Scientist: The target is RNaseH, with this sequence: MSKQRTLTMRDRQVLAQRWEAGDGAVNIAVELGFSPAAIYQELKRGSTGELDQNKRLKYDPEKGQAVYQANLRNRGRRPAARK

The starting minibinder is: SEEERRILVKKVSIALNRIYNPFLKQIAENGGNPVRLVEIAYDALSDFFFILEDANLPSELKKEILEKAVEIEESSDDPVEAVRQIYEFIISVL

All structures and binding outcomes here come from computation rather than measurement.

What does changing the binder's glutamate 53 to histidine do?

Colleague: It is disfavored by the calculation. Glu53, on the binder's second helix, hydrogen-bonds to the target's Ser35. Histidine makes no lasting contact, so losing that bond may be the cost.

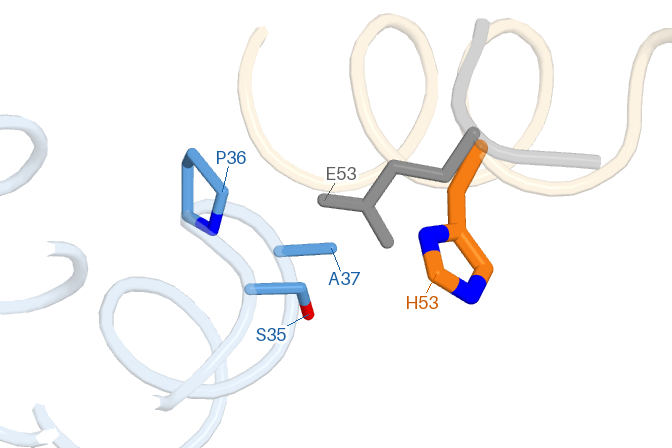
Glutamate 53 to histidine near target Ser35, Pro36 and Ala37, with the old side chain gray, the new one orange and target residues blue. Dashes in these pictures mark polar contacts in a single prediction; only those that persist from model to model count as bonds in the text.

Scientist: And tyrosine 42 to leucine, on the same helix?

Colleague: It is predicted to be tolerated, but isn't kept. Tyr42 lies against the target's Trp19, Tyr40 and Leu57. Leucine holds Tyr40 and trades the others for Leu43 and Lys44, perhaps an even exchange of nonpolar contact.

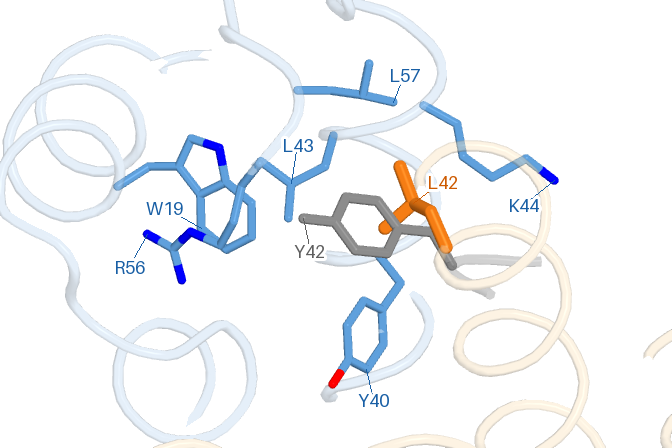
Tyrosine 42 to leucine, with target Trp19, Tyr40, Leu43, Lys44 and Leu57.

Scientist: What about aspartate 77 to serine?

Colleague: It scores level with the start. Neither side chain at this loop position steadily touches the target, which probably explains the indifference.

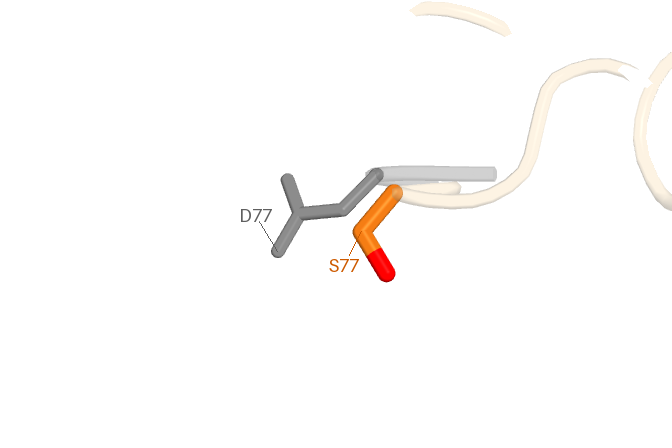
Aspartate 77 to serine, with no target residue close enough to draw.

Scientist: Leucine 45 to phenylalanine, in the second helix?

Colleague: The modelled interface is about as good as before. Both residues rest on the target's Tyr40, and the larger ring finds no new partner.

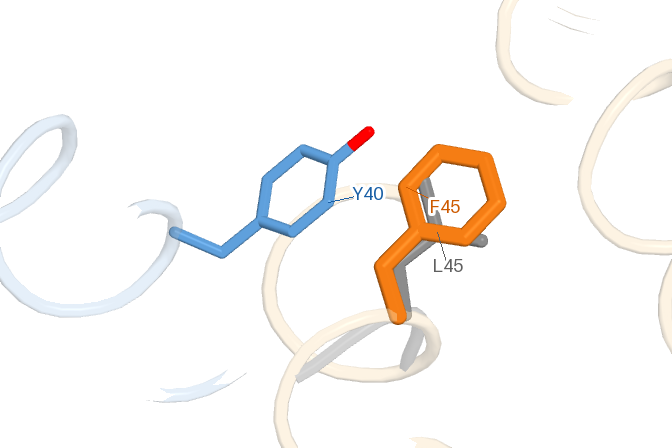
Leucine 45 to phenylalanine, beside target Tyr40.

Scientist: How does glutamate 39 to aspartate fare on that helix?

Colleague: It scores below the start. Glu39 leans on the target's Leu57, whereas the shorter aspartate leaves it and forms a salt bridge with the target's Lys44. The charge pair apparently doesn't compensate.

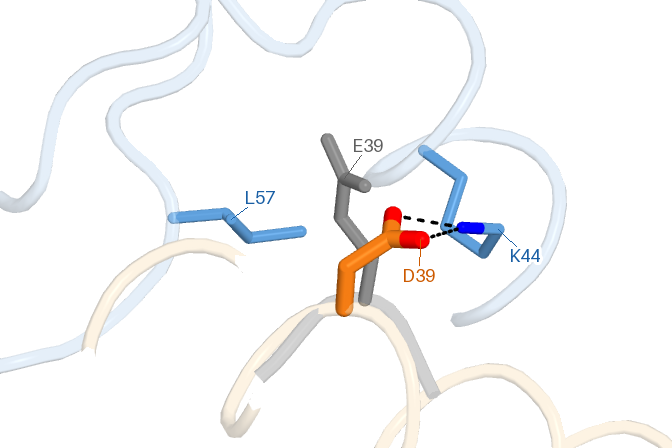
Glutamate 39 to aspartate, with target Lys44 and Leu57.

Scientist: And valine 35 to alanine, a turn earlier?

Colleague: The modelled interface deteriorates. Both touch Leu51 in a target loop, but alanine presumably buries less of that hydrophobic side chain.

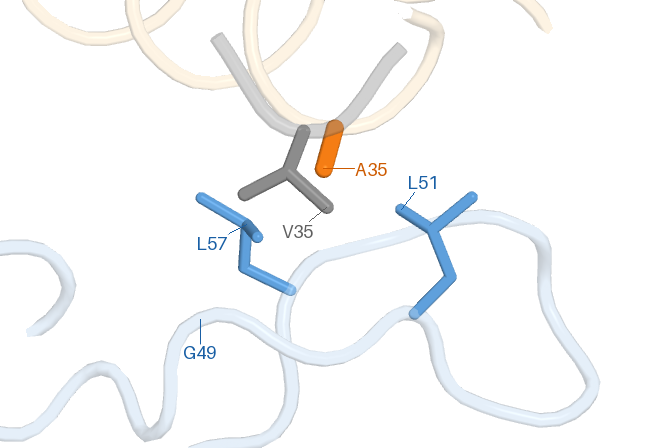
Valine 35 to alanine, with target Gly49, Leu51 and Leu57.

Scientist: Serine 46 to valine?

Colleague: The calculation is indifferent. From the second helix, Ser46 hydrogen-bonds to the target's Gln41 and Ala37 backbone. Valine instead nestles against the target's Tyr40 and Gln41, while binder Glu53 takes up a bond to Ala37, possibly offsetting the loss.

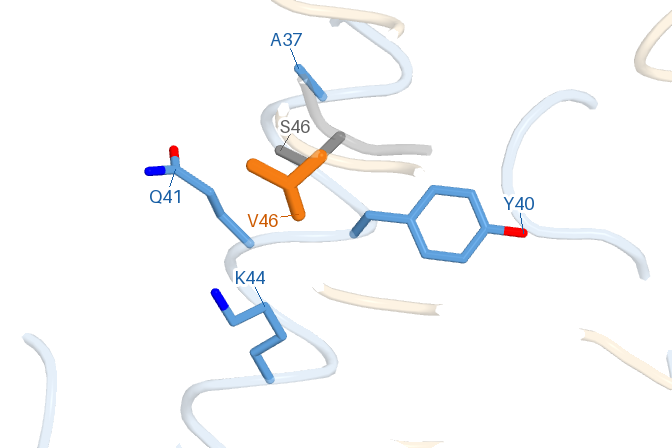
Serine 46 to valine, with target Ala37, Tyr40 and Gln41.

Scientist: What happens with glutamate 53 to isoleucine?

Colleague: It is predicted to be damaging. Isoleucine still touches the target's Ser35, but its side chain cannot hydrogen-bond, suggesting that proximity alone is insufficient.

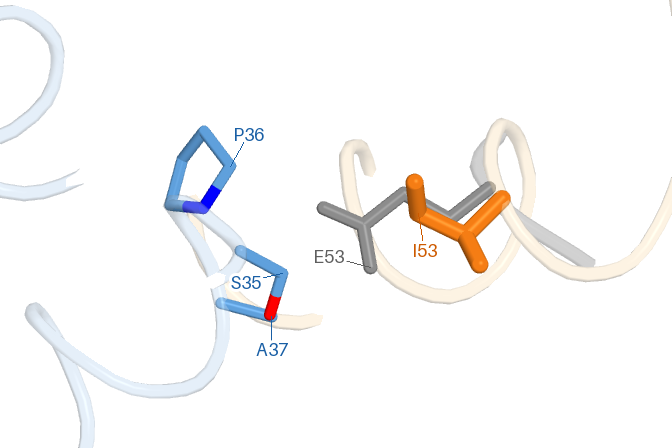
Glutamate 53 to isoleucine, near target Ser35, Pro36 and Ala37.

Scientist: And phenylalanine 49 to leucine?

Colleague: The calculation disfavors it. Phe49 reaches from the second helix to the target's Val26, Pro36, Ala37 and Tyr40. The smaller leucine misses Val26, and binder Glu73 also loses its hold there. The ring seems to fill this largely nonpolar patch better.

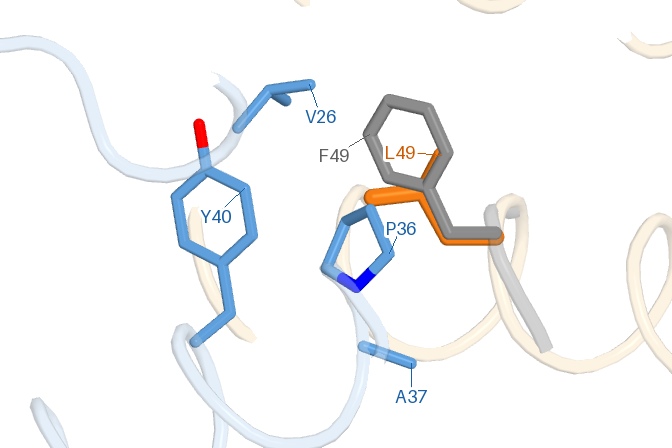
Phenylalanine 49 to leucine, with target Val26, Pro36, Ala37 and Tyr40.

Scientist: Leucine 45 to histidine?

Colleague: It scores above the start and becomes the working design. Histidine sits against the target's Tyr40, as leucine did. Elsewhere, binder Pro34 gains the target's Leu51 and Val35 gains Leu57, while binder Val38 leaves Leu51 and Glu39 slips from Leu57. A small polar ring may suit tyrosine, but the contacts don't settle the reason.

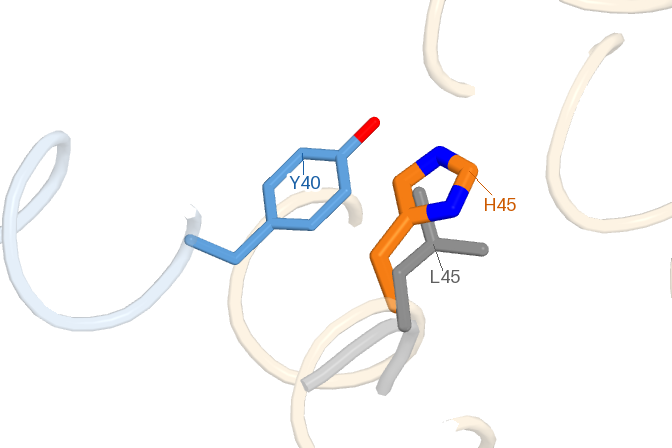
Leucine 45 to histidine, beside target Tyr40.

Scientist: With His45 in place, what does phenylalanine 49 to leucine do?

Colleague: It scores far below the working design. Leucine again misses the target's Val26, and the contact shifts that accompanied His45 reverse. The ring's reach appears important in both backgrounds.

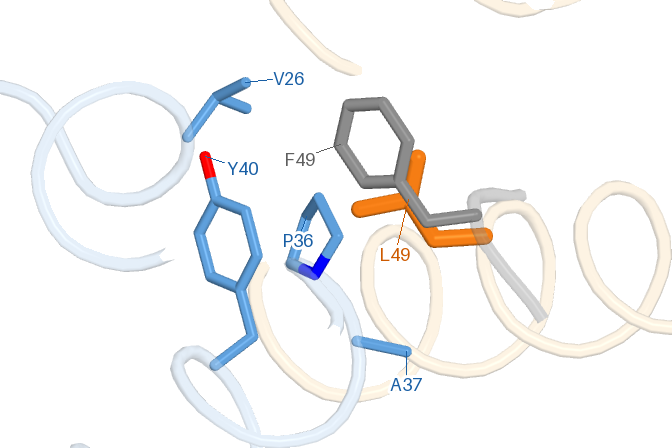
Phenylalanine 49 to leucine, with target Val26, Pro36, Ala37 and Tyr40.

Scientist: How about glutamate 53 to leucine?

Colleague: The modelled interface deteriorates. Leucine only grazes the target's Ser35, and the hydrogen bond disappears, consistent with a preference for glutamate's carboxylate.

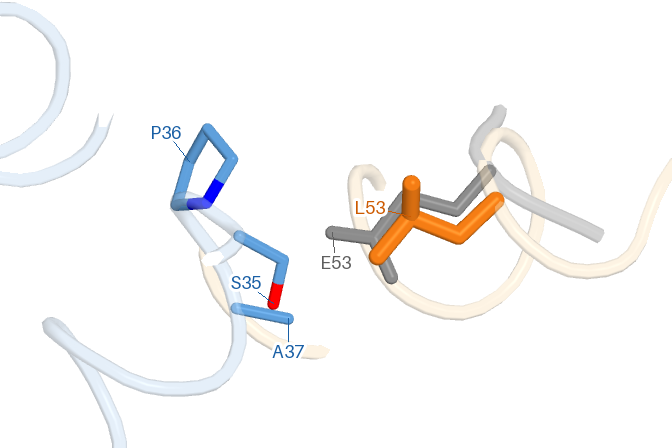
Glutamate 53 to leucine, near target Ser35, Pro36 and Ala37.

Scientist: On the third helix, glutamate 73 to serine?

Colleague: That is predicted to be severely damaging. Glu73 lies against the target's Gly24 and Val26, and hydrogen-bonds to Tyr40 and the backbone of Ala25 and Val26. Serine makes only faint contact, probably being too short to sustain that network.

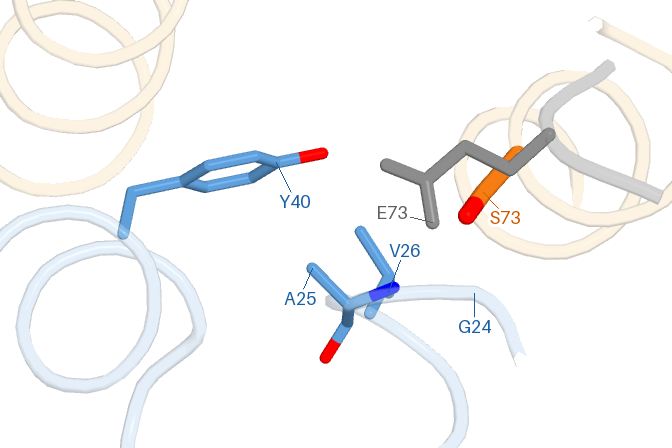
Glutamate 73 to serine, with target Gly24, Ala25, Val26 and Tyr40.

Scientist: Back on the second helix, valine 38 to tyrosine?

Colleague: It is disfavored by the calculation. Tyrosine keeps valine's contacts with the target's Arg56 and Leu57, adding Leu51 and a hydrogen bond to the Lys55 backbone. However, binder Val35 loses Leu51, and binder Tyr42 loses a bond to the Leu57 backbone. The bulky ring may gain at its neighbors' expense.

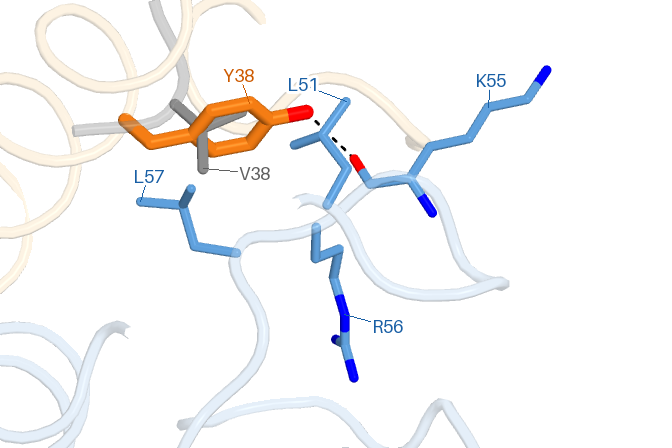
Valine 38 to tyrosine, with target Leu51, Lys55, Arg56 and Leu57.

Scientist: Glutamate 39 to proline?

Colleague: The modelled interface deteriorates sharply. Proline touches the target's Lys44 and Leu57, where glutamate now just brushes Leu57, but binder Val35 loses Leu57. Proline lacks the backbone hydrogen a helix needs, so distortion is a plausible cause.

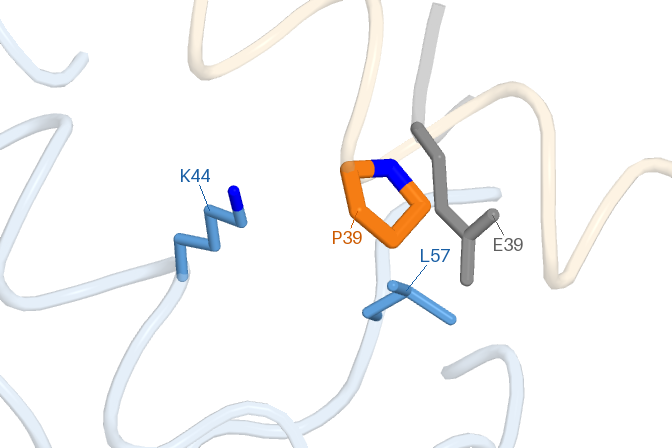
Glutamate 39 to proline, with target Lys44 and Leu57.

Scientist: What about tyrosine 42 to phenylalanine?

Colleague: It scores below the working design. The ring still meets the target's Trp19, Tyr40, Leu43 and Leu57, but the hydrogen bond to the Leu57 backbone goes. The hydroxyl may help here, although leucine, which also lacks one, was tolerated in the starting design.

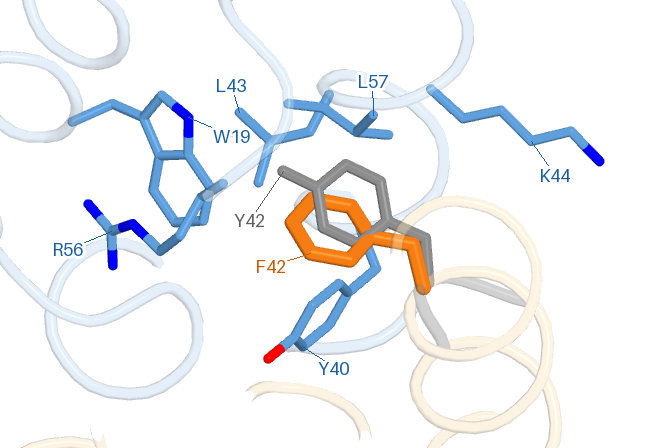
Tyrosine 42 to phenylalanine, with target Trp19, Tyr40, Leu43 and Leu57.

Scientist: And glutamate 73 to aspartate?

Colleague: The calculation disfavors it. Aspartate retains the target's Gly24 and the bond to the Val26 backbone, but drops those to Ala25 and Tyr40. The charge is unchanged, so length seems to matter.

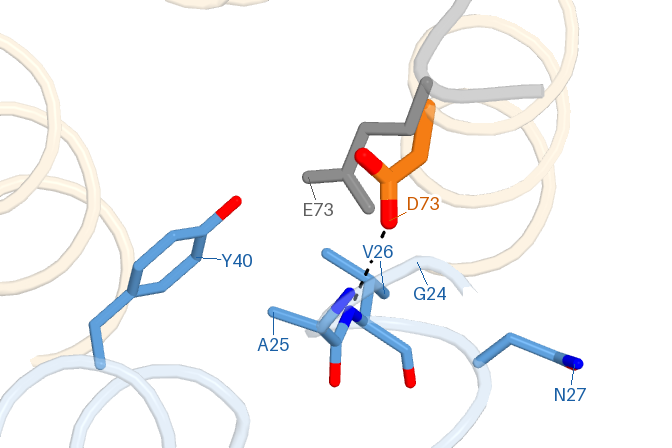
Glutamate 73 to aspartate, with target Gly24, Ala25, Val26 and Tyr40.

Scientist: Glutamate 53 to phenylalanine?

Colleague: It is predicted to be damaging. The ring settles on the target's Pro36, giving up the Ser35 hydrogen bond, and binder Glu73 loses its bond to the target's Tyr40. Nonpolar contact again seems a poor substitute.

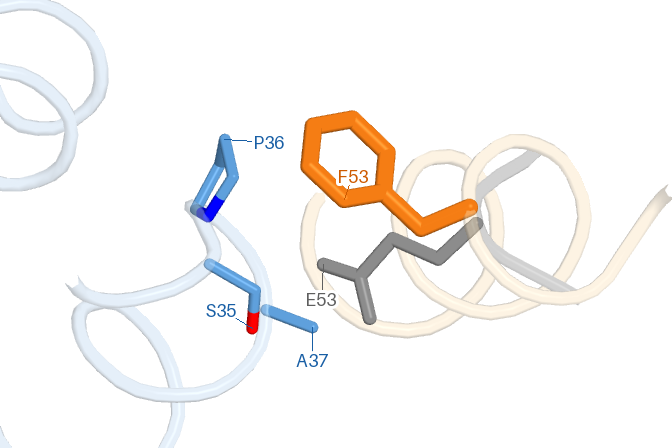
Glutamate 53 to phenylalanine, near target Ser35, Pro36 and Ala37.

Scientist: And glutamate 39 to leucine?

Colleague: The modelled interface improves, and the edit is kept. Leucine rests against the target's Leu57, which glutamate scarcely reached, though binder Val35 loses Leu51. A helix-friendly hydrophobic residue probably suits this spot better than an acid or proline.

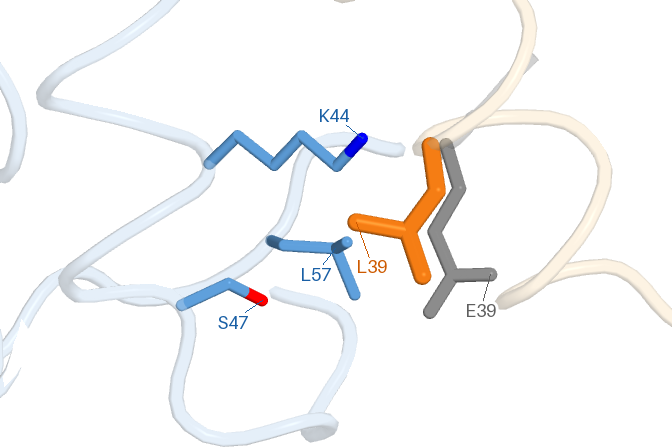
Glutamate 39 to leucine, with target Lys44, Ser47 and Leu57.

Scientist: Which design comes out best overall?

Colleague: The one combining leucine 45 to histidine with glutamate 39 to leucine. It scores above the start, and its interface is predicted with confidence: SEEERRILVKKVSIALNRIYNPFLKQIAENGGNPVRLVLIAYDAHSDFFFILEDANLPSELKKEILEKAVEIEESSDDPVEAVRQIYEFIISVL

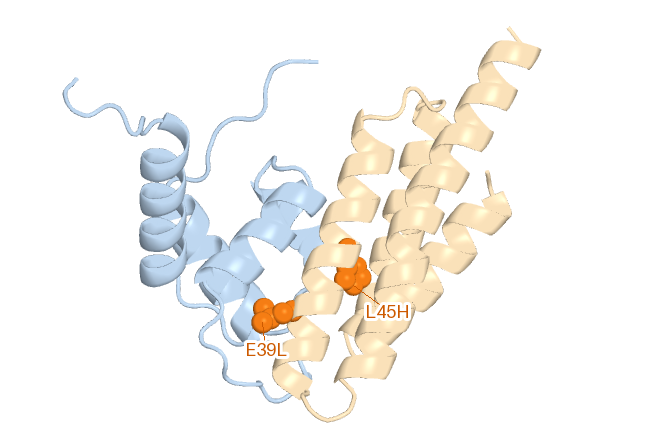
The final complex, with the target pale blue, the binder pale orange and the side chains that differ from the start as orange spheres.

Scientist: So what does this target want from a binder?

Colleague: The predictions favor a largely hydrophobic face on the second helix, with well-placed polar partners. Binder Val35, Val38 and Leu39 gather around the target's Leu57, and Tyr42 adds both its ring and a hydrogen bond there. Binder Phe49 spans the target's Val26, Pro36, Ala37 and Tyr40. Beside Tyr40, histidine is preferred at binder position 45, for unclear reasons.

On the third helix, position 73 favors glutamate, apparently for its reach to the target's Ala25 and Val26 backbone and Tyr40. Glutamate also beats every replacement tried at 53, near the target's Ser35, although the final model shows contact there without the hydrogen bond. Binder positions 46 and 77 accept the edits tried.

The calculations argue against shrinking binder residues 35, 49 or 73, tyrosine at 38, aspartate or proline at 39, phenylalanine at 42, and histidine or hydrophobic residues at 53. They also caution against trusting a new salt bridge or hydrogen bond when existing contacts are lost to make it.